A lone tyrosine stands among the acidic and aliphatic side chains of this largely helical binding site. The target is a four-helix bundle copper-binding protein from Fulvivirga, possibly just one domain of it, and the binder is a 67-residue minibinder. Every structure and outcome here is a computed prediction, with no affinity measurement behind it.

Target sequence: MEKSILLDSIYECVEACENLTTTCAQSSNKTFGKSCLNQALACTDAGMILIIKLNEEPNSLHKNLFIQFIKCCQACINACVGYRIYQTLSVIMKCRKAIEYCSHYIVGQHHTNTYQFTPPSHSLKKYTQLMKSITPQS

Starting binder: MSRARRLARELQEAWKARAPPDFPNLSHEERDRIRQEFVLSPELRELREEWRRAMRKLIRERFGDDD

Backbone model:
Amino acid sequence: MEKSILLDSIYECVEACENLTTTCAQSSNKTFGKSCLNQALACTDAGMILIIKLNEEPNSLHKNLFIQFIKCCQACINACVGYRIYQTLSVIMKCRKAIEYCSHYIVGQHHTNTYQFTPPSHSLKKYTQLMKSITPQS
Amino acid sequence: MSRARRLARELQEAWKARAPPDFPNLSHEERDRIRQEFVLSPELRELREEWRRAMRKLIRERFGDDD
């Protein structure tokens, strides 16, 4: 996968999360819940750290940073699903794209043949299988 | 929250100074270069950290967070 396309997906995810939190700063109402905003901020932190490290050490894999970012993206999706506005829908879409591209990158670097392809799905199934192999069930 | 809003505006203005109006139509490589300049600038990294702190404070004030 071309690095610029991967970075684009990470940047777009961070930008969507920043837009969501900026919308909260501009509004006095409590449209968004605490978890939604906290997860969006955590996603921006993990994404920015990953972007900076990819620039500083372009030849290193940074596997742990990718895994942390993917976890933050999934948590952000889960926190935003109940809200039906442009900003949360944008966050969900960009987080799914970033998970897909980052998961594809990691799978190409450390994958072992431990499980068969089950359903025809682009990124979410591969991400789910990757997360099971990385995060133990407990 | 005027501080979080002011910092968001400053970041937006810094982005506008770097990104051309046709930014979405640029190649991935050109977009990456512009974003890297925006992200890696020490001043903008510090400004973004200030914005992040202001947003966490706003979230605590709005929701009464114990953390």
């Amino acid at each position: 996968m071309e690095k610029s396309i991967l970075l684009d997906s990470i940047y777009e995810c961070v930008e969507a999360c920043e837009n969501l939190t900026t919308t909260c700063a501009q509004s006095s109402n409590k449209t968004f819940g605490k978890s939604c905003l906290n997860q969006a901020l955590a996603c921006t932190d993990a994404g920015m750290i990953l972007i900076i490290k990819l620039n500083e050490e372009p030849n290193s894999l940074h596997k742990n940073l990718f895994i942390q970012f993917i976890k933050c993206c999934q948590a952000c999706i889960n926190a935003c699903v109940g809200y039906r506005i442009y900003q949360t829908l944008s966050v969900i879409m960009k987080c799914r794209k970033a998970i897909e591209y980052c998961s594809h990158y990691i799978v190409g670097q450390h994958h072992t043949n431990t499980y068969q392809f089950t359903p025809p799905s682009h990124s979410l199934k591969k991400y789910t299988q990757l997360m099971k192999s990385i995060t133990p069930q407990s | 929250m005027s501080r979080a809003r002011r910092l968001a505006r400053e970041l937006q203005e810094a982005w506008k100074a770097r990104a051309p109006p046709d930014f979405p139509n640029l190649s991935h490589e050109e977009r990456d270069r512009i974003r890297q300049e925006f992200v890696l600038s020490p001043e903008l990294r510090e400004l973004r950290e200030e914005w992040r702190r202001a947003m966490r404070k706003l979230i605590r004030e709005r929701f009464g967070d114990d953390d």

All edits are to the binder. Each mutant is made from, and compared with, the reference, meaning the best design so far.

Q: Leu40 in helix 2 rests on target Asn55, and Phe63 in helix 3 on target Lys34 and Leu37. Is predicted binding better after p.Leu40Tyr with p.Phe63Val?

A: No, it's worse, and both are dropped. Tyr40 adds hydrogen bonds to the target backbone at Ile52 and Glu56, while the smaller Val63 loses target Leu37. That lost packing may be the cost, but neither edit is isolated.

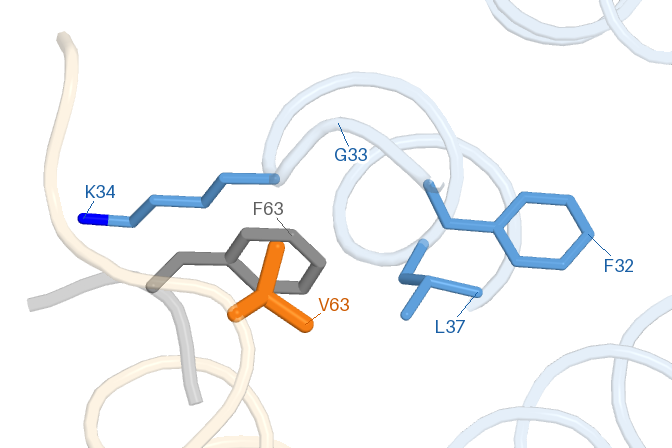
p.Phe63Val near target Lys34 and Leu37, with the old binder laid onto the new pose, the old side chain gray, the new one orange and target residues blue. These views use one predicted model apiece and draw its polar contacts as dashes; only those that persist from model to model count as bonds in the text.

Q: Does the binder bind better in the model with p.Leu40Ile alone, at the contact with target Asn55?

A: No, about the same, so leucine stays. Isoleucine still meets Asn55, suggesting that either isomer can fill this space.

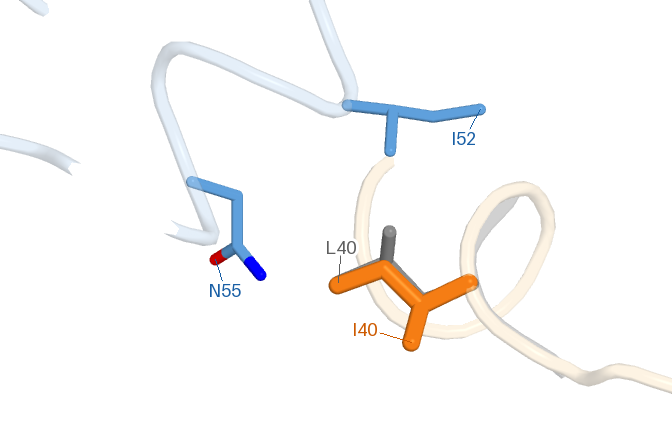
p.Leu40Ile beside target Ile52 and Asn55.

Q: Arg35 in helix 2 forms salt bridges with target Asp8 and Glu15 and lies against target Tyr11. Is the predicted effect of p.Arg35Tyr on affinity positive, negative or null?

A: Negative. The new ring keeps the Tyr11 contact, but the salt bridges vanish. A neutral side chain probably cannot replace a positive charge between these carboxylates.

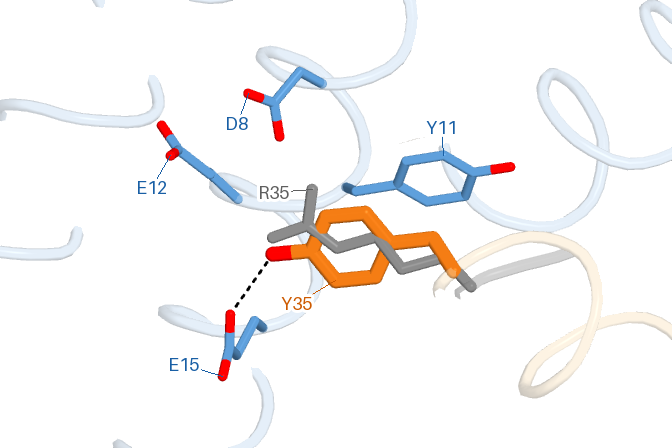
p.Arg35Tyr with target Asp8, Tyr11 and Glu15.

Q: How does p.Phe63Tyr, at the ring touching target Lys34 and Leu37, rate for predicted binding?

A: Neutral, most likely. Tyrosine retains that packing, reaches target Lys30 and hydrogen-bonds to the backbone of target Phe32. A new hydrogen bond may merely replace one with water, and the edit is not kept.

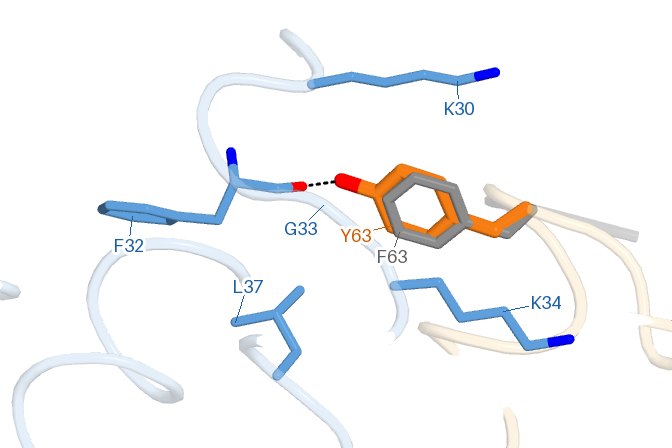
p.Phe63Tyr among target Lys30, Phe32, Lys34 and Leu37.

Q: Ala8 in helix 1 only grazes target Thr22. Is p.Ala8Ile likely to hurt the interaction?

A: No, it is predicted to stay the same. Isoleucine settles against Thr22, but binder Ile59 and Phe63 lose contact with target Leu41 and Leu37, respectively, perhaps cancelling the gain.

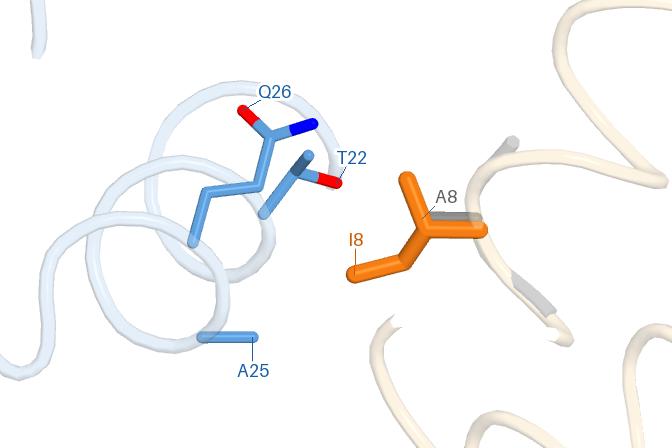
p.Ala8Ile facing target Thr22, Ala25 and Gln26.

Q: Met55 in helix 3 spans target Thr21, Ala25 and Leu41. Does p.Met55Ser weaken or strengthen the modelled grip?

A: Neither, it is essentially unchanged. Serine keeps only Leu41. New polar contacts elsewhere, including a salt bridge from binder Arg45 to target Glu56, may compensate. Methionine stays.

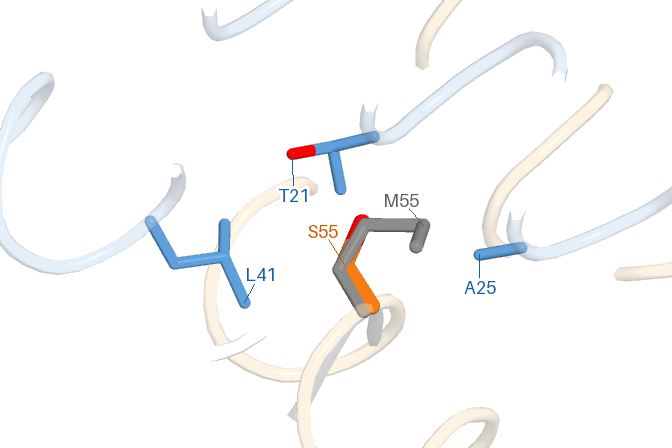
p.Met55Ser with target Thr21, Ala25 and Leu41.

Q: Ala4 in helix 1 has no lasting target contact, and Arg56 in helix 3 just brushes target Leu41. Is computed binding better after p.Ala4Val with p.Arg56Val?

A: Not better; unchanged. The valines only skim target Ala25 and Leu41, respectively, and seem too peripheral to matter.

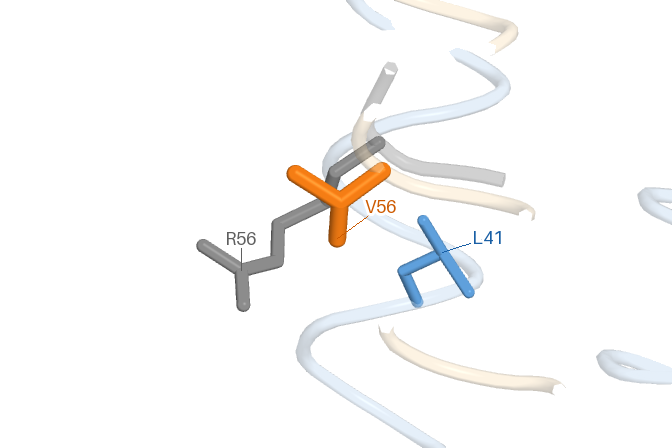
p.Arg56Val near target Leu41.

Q: Is the binder predicted to bind better with p.Arg35Ile, replacing the partner of target Asp8, Glu15 and Tyr11?

A: No, worse. Isoleucine touches Tyr11 but cannot form salt bridges, and binder His28 no longer packs against Asp8. As with tyrosine, the missing charge is the likely cause.

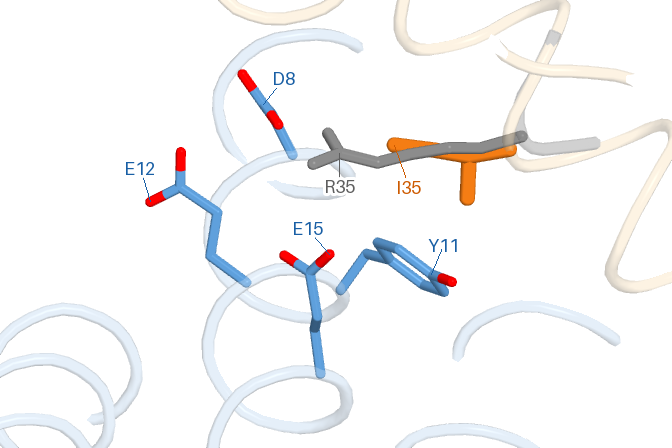
p.Arg35Ile with target Asp8, Tyr11 and Glu15.

Q: Asp32 in helix 2 leans on target Leu7. Is the computed effect of p.Asp32Asn on affinity positive, negative or null?

A: Positive, and this mutant becomes the reference. Asparagine keeps Leu7, adds target Tyr11 and hydrogen-bonds to the backbone of target Ser4, although binder Gln36 and Val39 lose their Tyr11 contacts. A neutral amide plausibly fits better than a carboxylate beside a leucine and near the target's acidic Asp8.

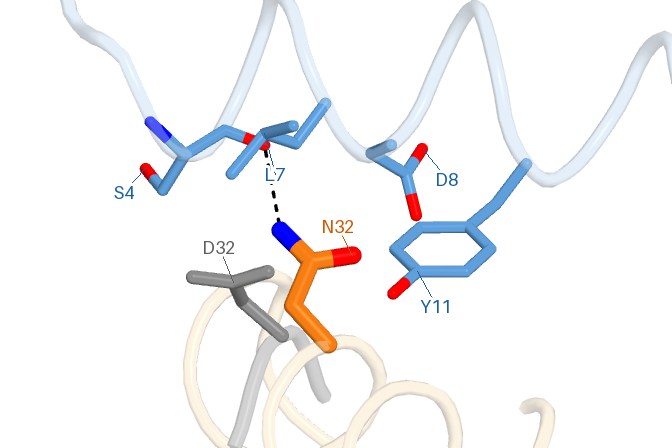
p.Asp32Asn with target Ser4, Leu7, Asp8 and Tyr11.

Q: His28 in helix 2 covers target Ser4, Ile5 and Asp8, hydrogen-bonding to the last. How does p.His28Phe rate for modelled binding?

A: Neutral, most likely, so histidine remains. Phenylalanine covers the same residues without the hydrogen bond, which suggests that the ring's packing matters more than its polarity.

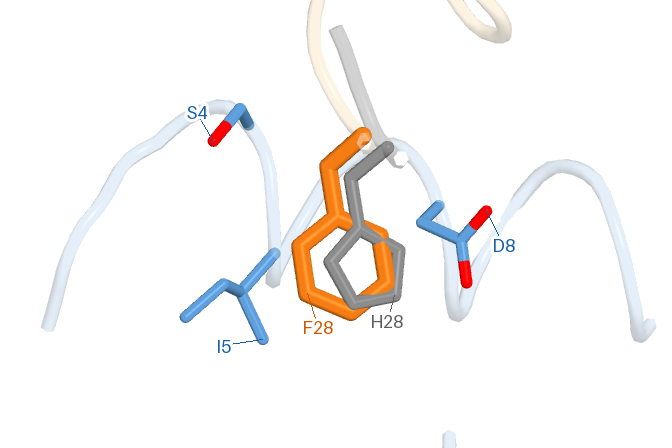
p.His28Phe over target Ser4, Ile5 and Asp8.

Q: Trp51 in helix 3 sits against target Glu18 and Leu41. Is p.Trp51Phe expected to hurt the interaction?

A: No, it should actually help, and it joins p.Asp32Asn in the reference. Phenylalanine contacts target Thr21, Thr22 and Ala25 instead, while binder Ala8 and Gln12 gain contact with target Gln26. The smaller ring may nestle better among these short side chains and let helix 1 approach.

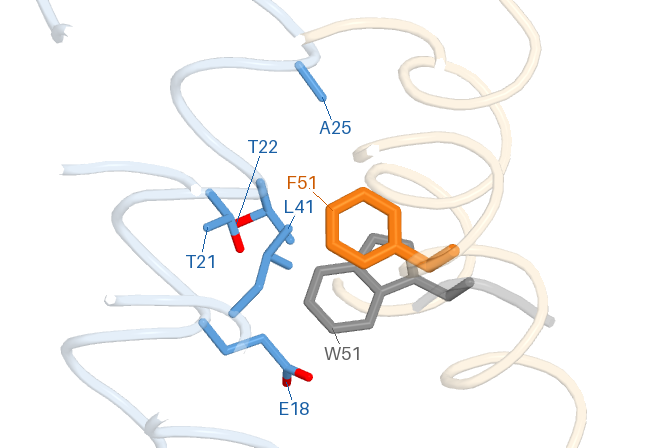
p.Trp51Phe with target Glu18, Thr21, Thr22, Ala25 and Leu41.

Q: Binder Leu11 in helix 1 lightly touches target Glu18 and Thr22, while Asn32 engages target Ser4, Leu7 and Tyr11. Does p.Leu11Tyr with p.Asn32Ile weaken or strengthen the predicted grip?

A: Neither, and the pair is not kept. The new tyrosine hydrogen-bonds to Glu18, which loses its salt bridge with binder Arg48. Ile32 touches the same residues as asparagine, without the hydrogen bond. Gains and losses may balance, but the edits cannot be judged separately.

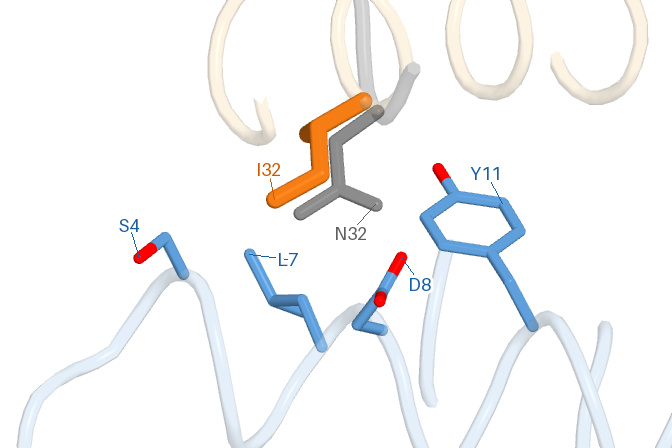
p.Asn32Ile with target Ser4, Leu7 and Tyr11.

Q: Arg5 in helix 1 lies on target Gln26, and Leu44 in helix 3 makes no consistent target contact. Is predicted binding better after p.Arg5Glu with p.Leu44Ile?

A: Better, yes, and both enter the reference. Glu5 touches target Ala25 as well as Gln26, while Ile44 stays off the interface. So small a change in contacts does not explain the gain, and neither edit can take the credit alone.

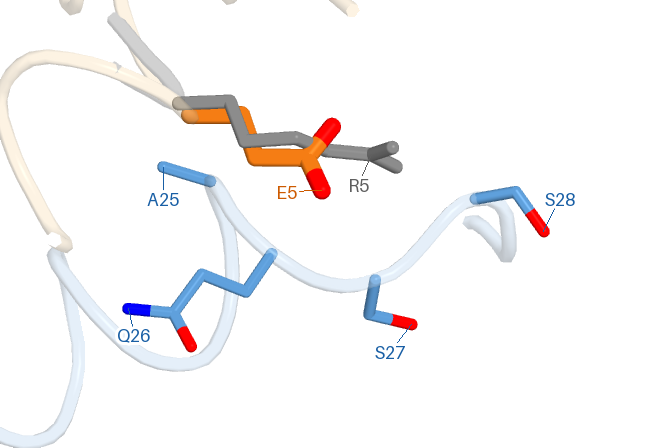
p.Arg5Glu beside target Ala25 and Gln26.

Q: Does the binder bind better in the model with p.Asn32Ala, at the contact with target Ser4, Leu7 and Tyr11?

A: No, worse, so asparagine stays. Alanine holds none of those contacts. Taken with the aspartate, asparagine and isoleucine results, this suggests that the position needs an uncharged side chain long enough to reach the target.

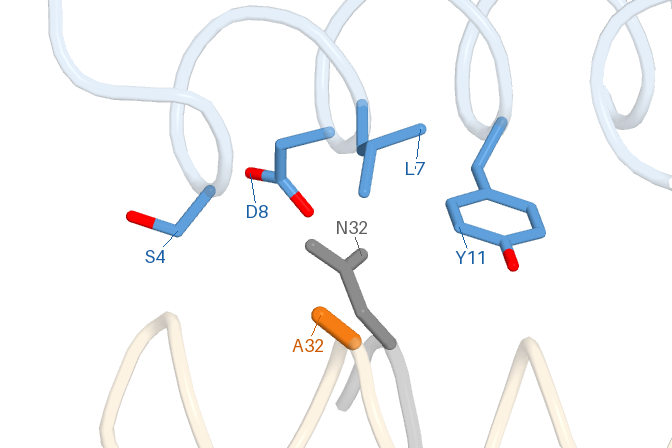
p.Asn32Ala with target Ser4, Leu7 and Tyr11.

Q: Arg9 in helix 1 rests against target Gln26. Is the predicted effect of p.Arg9His on affinity positive, negative or null?

A: Null. Histidine hardly reaches Gln26, so that contact probably contributes little. The reference stands.

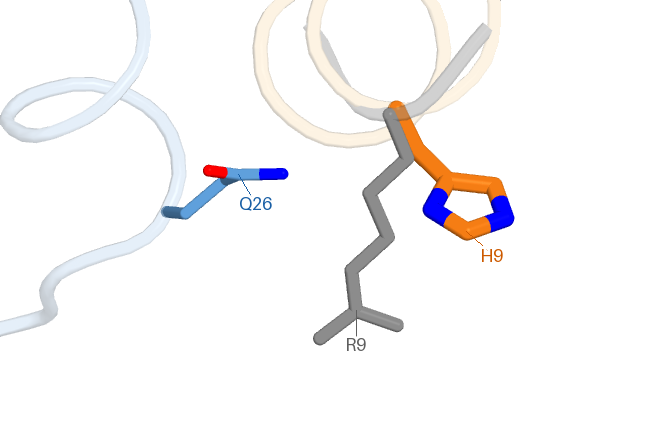
p.Arg9His near target Gln26.

Q: Asp67, at the binder's C-terminus, has no stable target contact. How does p.Asp67Glu rate for computed binding?

A: Neutral, most likely, and it is not kept. The longer side chain just grazes target Lys34, and a presumably mobile tail gains little from such an approach.

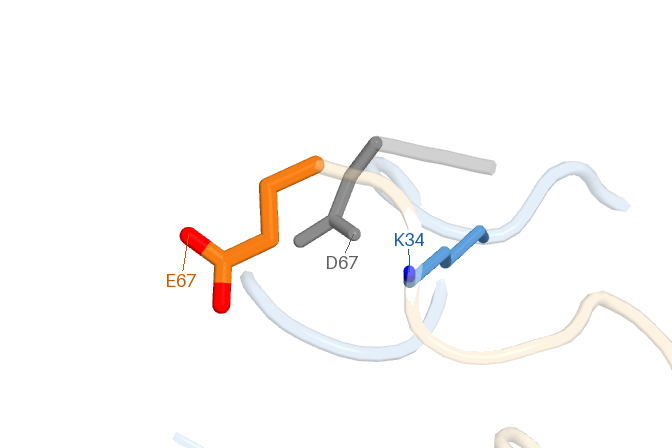
p.Asp67Glu near target Lys34.

Q: Arg35 still bridges target Asp8 and Glu15 beside target Tyr11. Is p.Arg35Leu likely to hurt the interaction?

A: Yes, it is predicted to hurt. Leucine keeps only Tyr11, and a hydrogen bond from binder His28 to Asp8 does not make up the loss. Tyrosine, isoleucine and leucine all preserve the ring contact yet fare worse, which points to the salt bridges. Arginine stays.

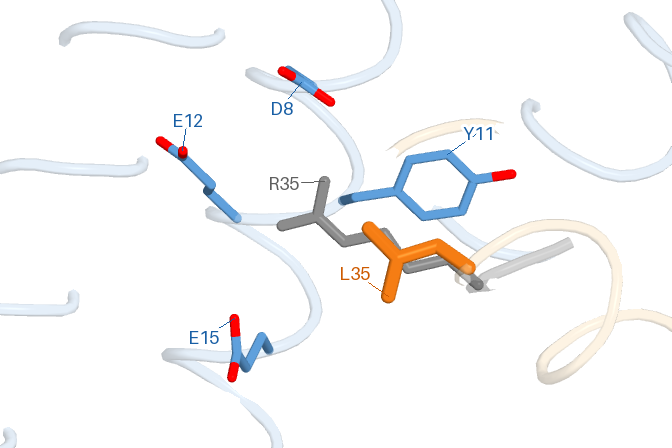
p.Arg35Leu with target Asp8, Tyr11 and Glu15.

The best design overall carries p.Arg5Glu, p.Asp32Asn, p.Leu44Ile and p.Trp51Phe. It is predicted to bind far better than the start, and its interface is modelled with confidence.

Final binder: MSRAERLARELQEAWKARAPPDFPNLSHEERNRIRQEFVLSPEIRELREEFRRAMRKLIRERFGDDD

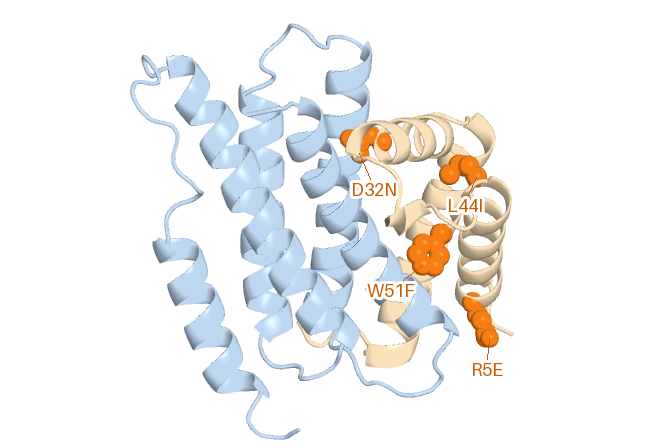
The final complex, with the target pale blue, the binder pale orange and side chains that differ from the start as orange spheres.

Q: What does this target want from a binder?

A: The predictions favor a positive charge at binder position 35, where arginine pairs with target Asp8 and Glu15. Binder Arg31, Arg48 and Arg52 also pair with target Asp8, Glu18 and Asp45, respectively, though their importance is untested. Position 32 favors a neutral side chain that reaches target Ser4, Leu7 and Tyr11, with asparagine the best supported. Position 51 favors phenylalanine against target Thr21 and Thr22. Either ring tried serves at 28 and at 63, while Glu5 and Ile44 are supported only as a pair.

The predictions argue against neutral, hydrophobic replacements at 35, aspartate or alanine at 32, tryptophan at 51, and Tyr40 combined with Val63. Extra contacts at the edges of the interface bring little predicted gain by themselves.